A binder at this site on ThiS, a bacterial thiamine biosynthesis protein, faces two kinds of chemistry: a partly hydrophobic strand surface bordered by charged residues, and a glycine-rich C-terminal tail that offers little but backbone. Here an antibody Fv is varied to fit both. All structures and binding outcomes are computational predictions, with no assay behind them.

Target sequence: MTIQLNGERYEVSESLTVEALLARLEIDGRRVAVELNELVVKKAAYADTVVRDGDAVEVVNFVGGG

Starting Fv: VH: QVQLVQSGAEMKKPGSSVKVSCKASGGRKSAALYDWVRQAPGQGLEWMGGINTIYREQKYAEKFQGRLTITADRATNTAYMELSSLRFEDTAIYYCARIEFGITPSQRTTYWGQGTLVTVSS VL: DIVMTQSPLSLPVTPGEPASISCRSNQSLVDEFGDNLLNWYLQRPGQSPQVLIYFASIRAPGVPDRFSGSGSGTDFTLKISRVEAEDVGVYYCMQSYGIPATFGPGTKVDIK

Backbone model:
């Protein structure tokens, strides 16, 4: 399946949770904020939120502010 | 290429309020952090507060708590600050900064507005 | 508030020579991930600030490699390996570990 990850095509073989996506990207979920289709995914929901074909995901590292 | 354009200079009297806008144009409509930083004449930089557009959470320096309000409109990519109960010492150039984030810390990009002069005088 | 100091406050330089600016905080700026929450900014005369360095040592996009940052905890250094005329301005360190974020007093760099 294909998703948009930070505005670019990203291909995975099957749907996966936000938690699994972050693990695949080798990202510490504590360091990032995640939006799925412009809706915030709270950290407690990472394991229960599924990313599907055509979804738009934003993963942003904003620990430490600006 | 992102550009930040701030609203124009303001002349204000003590006790009044000022609202300054900061509009981002160009680039992606991505989640961001807006910071407000001011600089009094001949002085250094002072962080006032900020807002992130993901969680819509504000942070304020304690000295401005109660008279500074920061908001953002993600649909128009515009941030605002409003400072009330103005004093002579609030005379400064007010800058907005928009921080865009990538997946890693090295993918940060910061854009600065041109600054807005606010003069508080009788 | 976290207090930031800078040394020197005024730094006359000769083009082509190295320059070094010190920044100190009154408490550690290391977060739970081991990152130093210290940035460096340059404000050229009449201009808005621009970021040079994130996290003590990460050069911002488009910043020339003659600028480098180092240090950890409470002591930080910005170095310019070979000063150029366009490097004139005021250099600020800033911590984002605490609330409020606070800037150092600035180091004014001028051609002598």
């Amino acid at each position: 399946m294909t998703i948009q990850l930070n505005g670019e095509r990203y291909e995975v073989s099957e749907s996966l949770t936000v938690e699994a996506l972050l693990a695949r990207l080798e990202i510490d979920g504590r360091r990032v904020a995640v939006e799925l289709n412009e809706l915030v995914v709270k950290k407690a929901a990472y394991a229960d939120t599924v990313v599907r074909d055509g979804d738009a995901v934003e993963v942003v590292n904003f620990v430490g502010g600006g | 290429q992102v550009q930040l354009v701030q609203s124009g200079a303001e002349m204000k009297k003590p006790g009044s309020s000022v609202k300054v806008s900061c509009k981002a144009s160009g680039g992606r409509k991505s989640a961001a952090l807006y910071d407000w930083v001011r600089q009094a004449p001949g002085q250094g930089l002072e962080w006032m507060g900020g807002i992130n557009t993901i969680y819509r959470e504000q942070k304020y320096a304690e000295k401005f708590q109660g008279r500074l309000t920061i908001t953002a409109d993600r649909a128009t990519n515009t941030a605002y600050m409003e400072l009330s109960s103005l004093r002579f010492e609030d005379t400064a150039i007010y800058y907005c900064a928009r921080i865009e984030f990538g997946i890693t810390p090295s993918q940060r990009t910061t854009y600065w507005g041109q600054g807005t002069l606010v003069t508080v005088s009788s | 508030d976290i207090v930031m100091t800078q040394s020197p406050l005024s730094l006359p330089v000769t083009p082509g020579e190295p320059a070094s600016i010190s920044c100190r905080s009154n408490q550690s700026l290391v977060d739970e991930f081991g990152d130093n929450l210290l940035n460096w900014y340059l404000q050229r005369p009449g201009q808005s600030p621009q970021v040079l360095i994130y996290f003590a040592s990460i050069r911002a996009p488009g910043v020339p490699d003659r600028f480098s940052g180092s240090g950890s905890g409470t002591d930080f250094t910005l170095k310019i390996s070979r000063v150029e005329a366009e490097d004139v301005g005021v250099y600020y360190c800033m911590q984002s570990y605490g609330i409020p974020a606070t800037f150092g007093p600035g180091t004014k760099v001028d051609i002598k």

Numbering is sequential along each chain. Binder residues are marked VH or VL, and unmarked residues belong to the target. Each candidate is built from and compared with the reference, the best design so far, which is initially the starting Fv.

The first candidate combines VH Y55F and R108Y, and it underperforms in silico. In CDR-H2, VH Phe55 keeps the tyrosine's contacts with Ala33, Val40 and Phe62. In CDR-H3, VH Arg108 donates hydrogen bonds to the backbone of Val63 and Gly65, whereas tyrosine only grazes Asn61 and Val63. The pose shifts and other tail contacts disappear, so a looser hold on the tail may contribute.

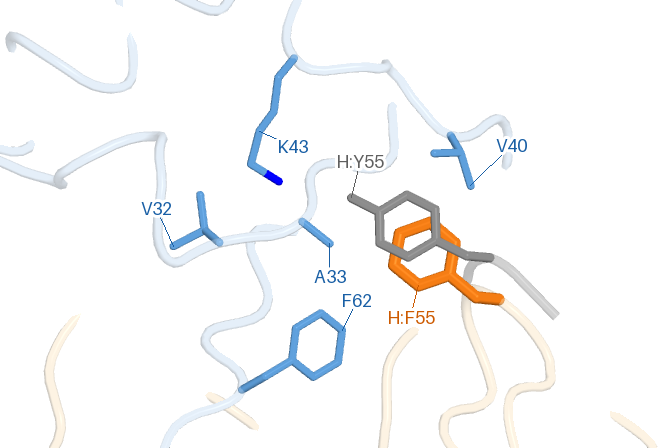
VH Y55F near target Ala33, Val40 and Phe62, with the old side chain gray, the new one orange and target residues blue. Throughout, dashed lines are the polar contacts of just the one model drawn; the discussion ignores those that don't recur across predictions.

With VH F101E, VL F33I and VL S96G, the design also underperforms in silico. VH Phe101 lies against Val60, Asn61 and Phe62; glutamate gives up the hydrophobic partners and hydrogen-bonds to Asn6 and Asn61. VL Ile33 leaves Arg30, Arg31 and Val63 for Asp28, and VL Gly96 lacks the serine's bond to Gly64. The pose moves, plausibly because both aromatic supports are gone.

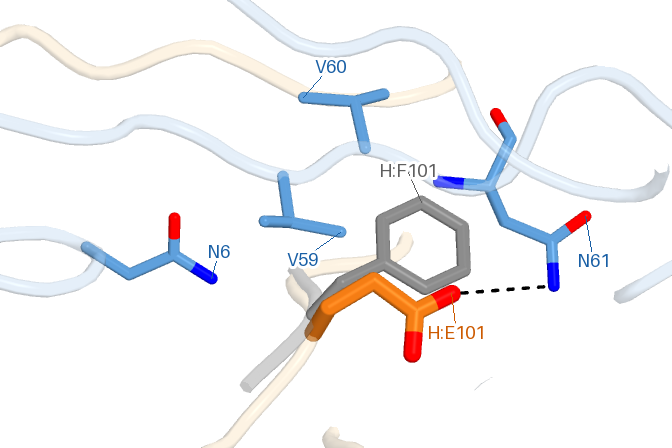
VH F101E near target Asn6, Val60 and Asn61, with the old binder superposed on the new pose.

Pairing VH R108N with VL F33E gives a candidate that underperforms in silico. The short asparagine bonds to Asn61 instead of the tail backbone. Glutamate in CDR-L1 might seem a natural partner for Arg31, but it only brushes that residue and Val63. Complementary charge may be a poor exchange for a ring lying along the arginine side chains.

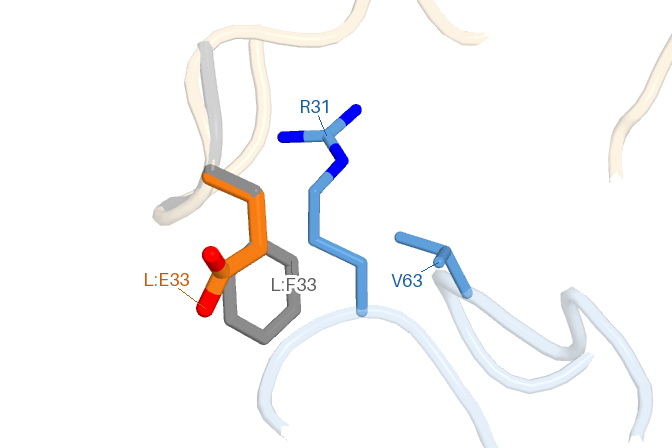
VL F33E beside target Arg31 and Val63, with the old binder superposed on the new pose.

VH L33I with VL S96R performs on a par with the reference in silico. In CDR-H1, isoleucine keeps the leucine's contact with Gly65 and adds Phe62. In CDR-L3, arginine extends the serine's backbone hydrogen bonding from Gly64 to Gly65 and rests against the tail. However, VH Arg108 loses its bond to Gly65, so one donor may simply be replacing another.

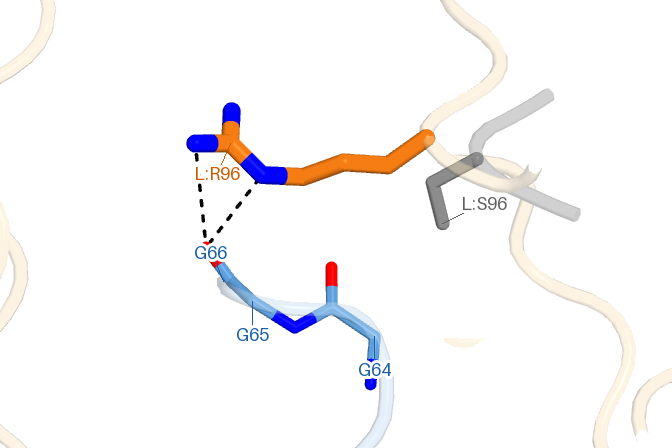
VL S96R alongside target Gly64, Gly65 and Gly66.

Trying VH L33I and VL S96R together with VH T109G again leaves performance about level in silico. VH position 109 has no stable target contact as either residue. This time VH Ile33 touches only Gly65, and VL Arg96 bonds only to that glycine, again at the expense of VH Arg108. Such variation suggests that the tail has several comparable arrangements.

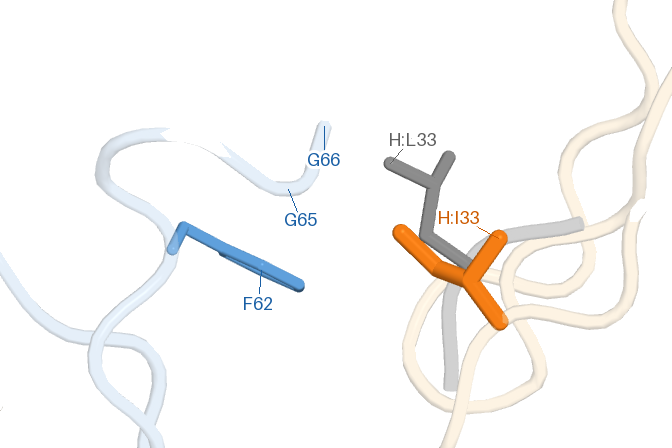
VH L33I near target Phe62, Gly65 and Gly66.

A candidate carrying VH N52D, VH R108L and VL S96R roughly matches the reference in silico. VH Asp52 sits against Phe62 as the asparagine does. Leucine cannot reproduce the hydrogen bonds of VH Arg108 and hardly reaches Gly66, while VL Arg96 bonds to that glycine's backbone. VH Arg108 is therefore replaceable here, perhaps because the other chain supplies a donor.

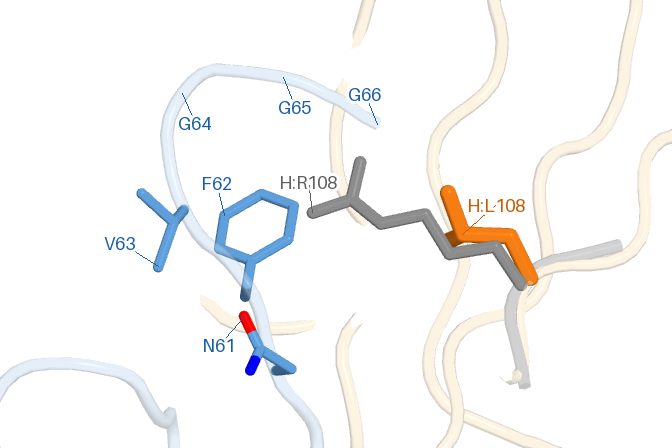
VH R108L beside the target stretch from Asn61 to Gly66.

VH I103T plus VL N39V makes no clear difference in silico. In CDR-H3, threonine retains the isoleucine's contact with Ile27 and also meets Val59. In CDR-L1, valine removes the asparagine's hydrogen bond to the Gly66 backbone. Either both changes matter little or they offset each other.

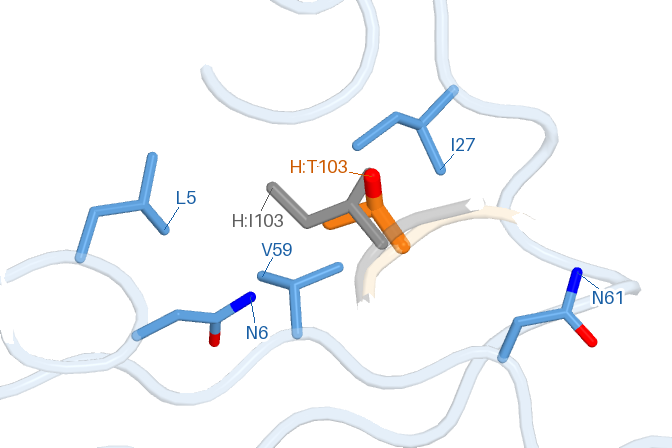
VH I103T near target Ile27 and Val59.

The combination of VH N52D and I103M outperforms the reference in silico. VH position 52 still contacts Phe62. Where isoleucine meets only Ile27, the longer, flexible methionine reaches Leu5, Asn6, Ile27 and Val59. Fuller coverage of this largely hydrophobic patch is the likelier explanation, though neither substitution is tested alone. Both carry forward into the new reference.

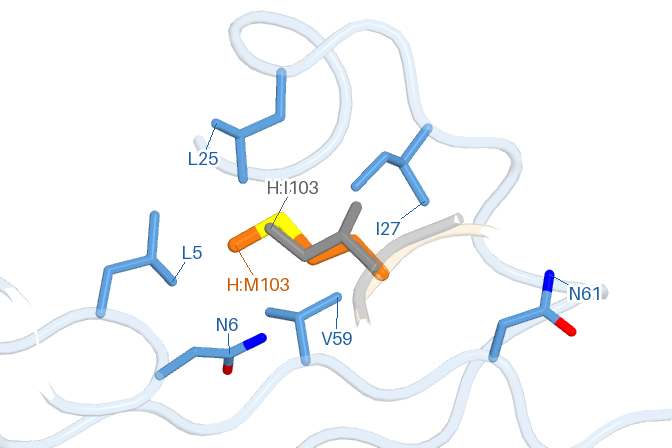
VH I103M among target Leu5, Asn6, Ile27 and Val59.

Next come VH I99S, M103F and T104N, which together perform about as well as this reference in silico. Phenylalanine covers the same residues as methionine, suggesting that the patch accepts either large nonpolar shape. VH Ser99 gives up the isoleucine's contact with Gly66, and VH position 104 remains at the fringe of Asn61.

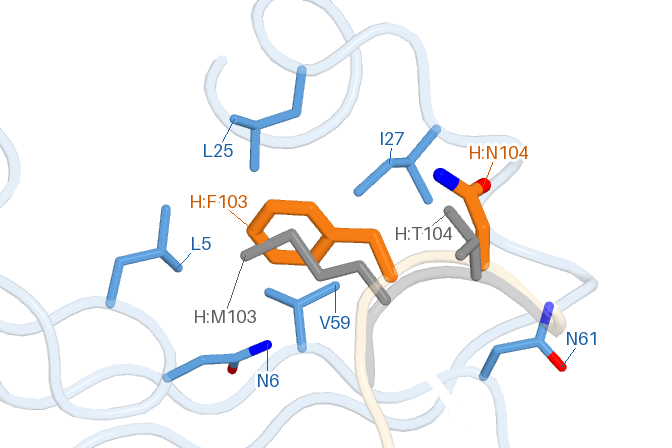
VH M103F and T104N near target Leu5, Ile27, Val59 and Asn61.

VH Y55V, VL F55L and VL S96N together underperform by a wide margin in silico. VH Tyr55 spans Ala33, Val40 and Phe62, but valine scarcely reaches even Val40. In CDR-L2, leucine loses the phenylalanine's faint contact with Val63, while VL Asn96 preserves the bond to Gly64. Uncovering the hydrophobic surface beneath the tyrosine is the most visible loss and a probable cause.

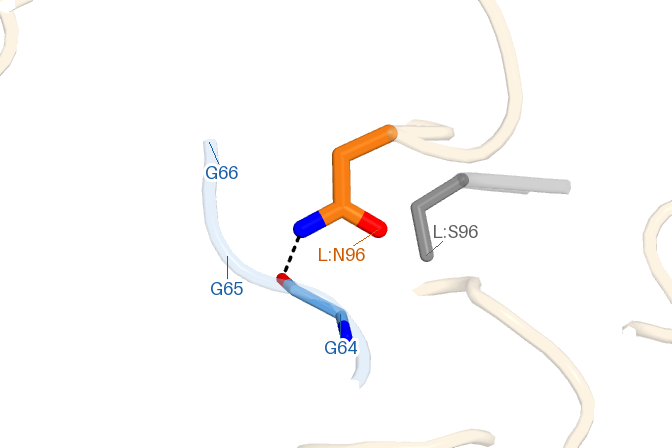
VL S96N alongside target Gly64, Gly65 and Gly66.

When VH Y55V is paired with VH P105H, the candidate underperforms in silico. Valine again leaves Ala33 and Phe62 behind, and histidine sits more loosely against Asn61 than proline does. The repeated loss supports a role for the tyrosine's reach, although the contacts do not show why the previous drop is larger.

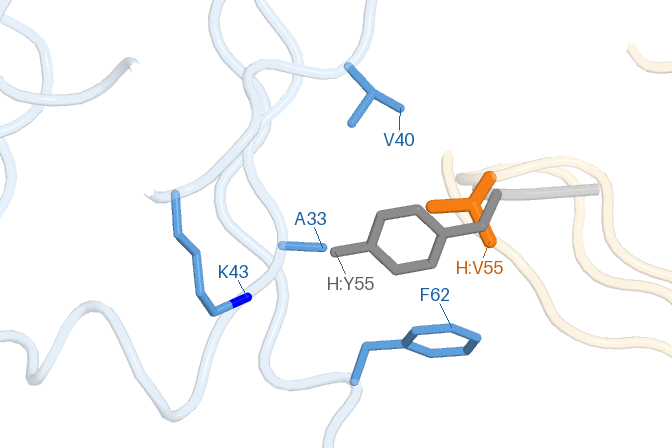
VH Y55V near target Ala33, Val40 and Phe62.

The set VH D52G, VH T104I and VL F33H underperforms in silico. Glycine removes the side chain resting on Phe62, although VH Glu57 now meets that ring, and VH Ile104 remains peripheral. Histidine keeps the VL phenylalanine's contacts with Arg31 and Val63 and makes a backbone hydrogen bond to Arg31, but loses Arg30. Thinner packing at either site could account for the result.

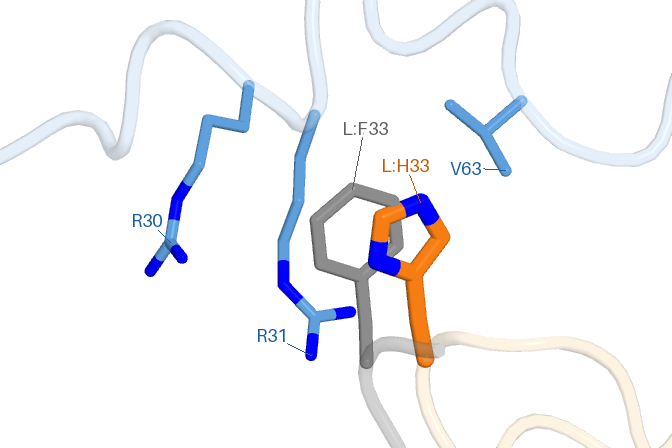
VL F33H beside target Arg30, Arg31 and Val63.

VL D31N and S96E leave the design roughly even with the reference in silico. VL position 31 stays marginal to Val63. VL Glu96 touches Gly64 and bonds to the Gly65 backbone, while VH Arg108 loses its bonds to Asn61 and Gly65. Tail contacts again appear to be redistributed without net benefit.

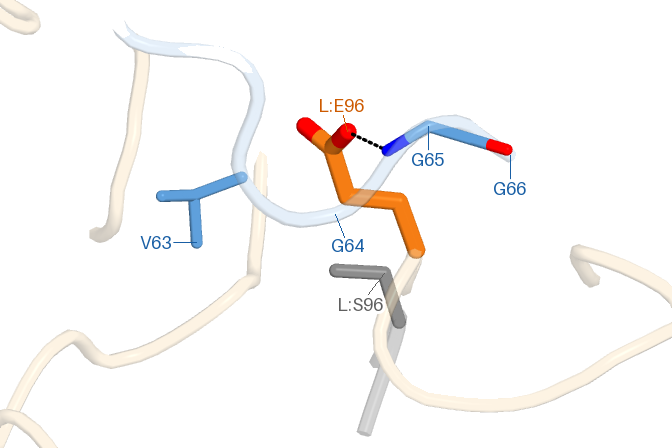
VL S96E alongside target Val63 through Gly66.

With VH L33A and I99P, the candidate underperforms in silico. Alanine loses the leucine's contact with Gly65, and proline touches Asn61 as well as Gly66. The pose shifts, and VH Asp52, Ile54 and Phe101 all leave Phe62. New contacts form elsewhere but seemingly cannot compensate for releasing this ring.

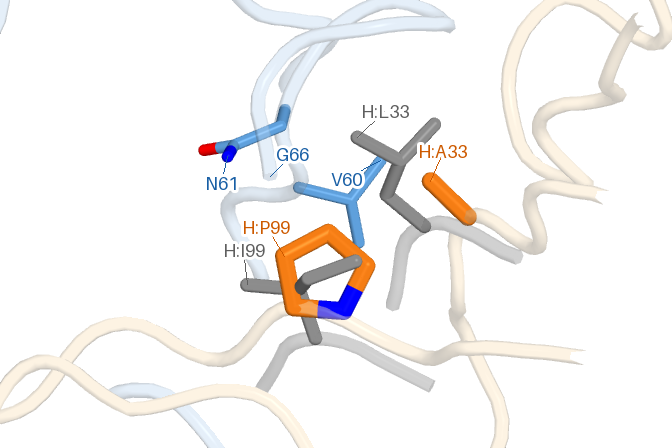
VH L33A and I99P near target Val60, Asn61 and Gly66, with the old binder superposed on the new pose.

VL D31E combined with S96N holds about steady in silico. The longer glutamate settles against Val63, and the asparagine bonds to the backbone of Gly66 as well as Gly64. Extra tail contacts bring no evident gain. Since S96N is tolerated here, it is unlikely to explain the earlier large drop by itself.

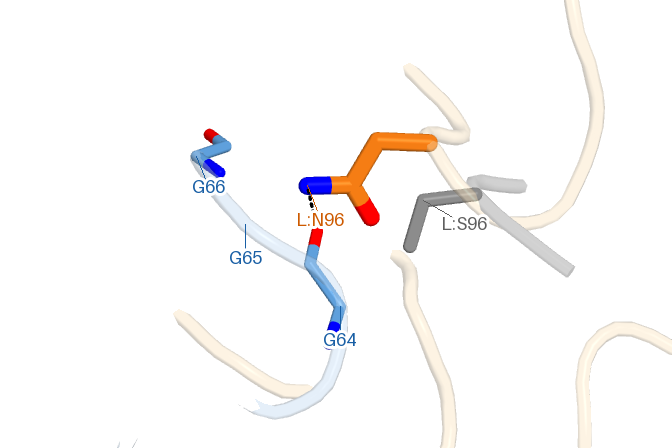
VL S96N near the target's tail residues Gly64, Gly65 and Gly66.

VH A31M, L33Q and G102F together outperform the reference in silico. In CDR-H1, methionine reaches Glu35, Glu58 and Val60, where alanine has no lasting contact. Glutamine exchanges the leucine's packing on Gly65 for a hydrogen bond to the Gly66 backbone, and VH Phe102 keeps the glycine's main-chain bond to Asn61. VH Ser30 and Tyr55 gain hydrogen bonds to Glu35 and Lys43, respectively, while VH Arg28 loses its salt bridge to Glu58 and VH Met103 leaves Leu5 and Asn6. Broader coverage of the strands may explain the gain, but no substitution can be credited alone. All three are retained.

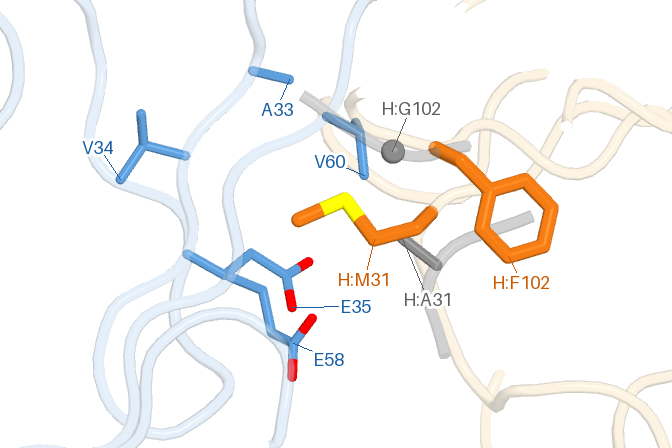
VH A31M and G102F with target Glu35, Glu58 and Val60.

This candidate is the best overall and far outperforms the starting Fv in silico, with a confidently predicted interface. It carries VH A31M, L33Q, N52D, G102F and I103M, with VL unchanged.

Final Fv: VH: QVQLVQSGAEMKKPGSSVKVSCKASGGRKSMAQYDWVRQAPGQGLEWMGGIDTIYREQKYAEKFQGRLTITADRATNTAYMELSSLRFEDTAIYYCARIEFFMTPSQRTTYWGQGTLVTVSS VL: DIVMTQSPLSLPVTPGEPASISCRSNQSLVDEFGDNLLNWYLQRPGQSPQVLIYFASIRAPGVPDRFSGSGSGTDFTLKISRVEAEDVGVYYCMQSYGIPATFGPGTKVDIK

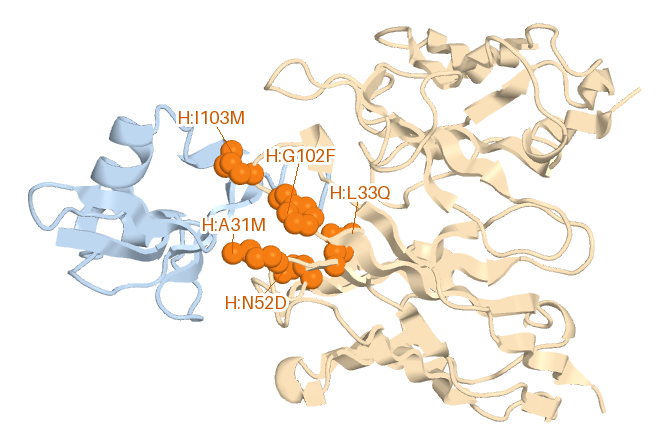
The final complex, with the target pale blue, the binder pale orange and side chains that differ from the start as orange spheres.

The predictions favor broad side chains over the target's hydrophobic surfaces: tyrosine at VH 55 across Ala33, Val40 and Phe62, phenylalanine at VH 101 on Val60 and Phe62, and phenylalanine at VL 33 against Arg30, Arg31 and Val63. They also favor methionine or phenylalanine at VH 103 near Ile27 and Val59, and methionine at VH 31 reaching Val60. Each preference is inferred from combined substitutions.

Polar contacts complete the modelled interface. The VH 102 backbone pairs with Asn61, VH Ser30 and framework Arg74 engage Glu35, and VH Gln33 and Arg108 bond to the tail backbone. The tail accepts varied partners, but elaborating VL 96 brings no predicted advantage. The changes to avoid, on this evidence, are shrinking VH Tyr55, replacing the interface phenylalanines with acidic or smaller residues, and disturbing the cluster around Phe62.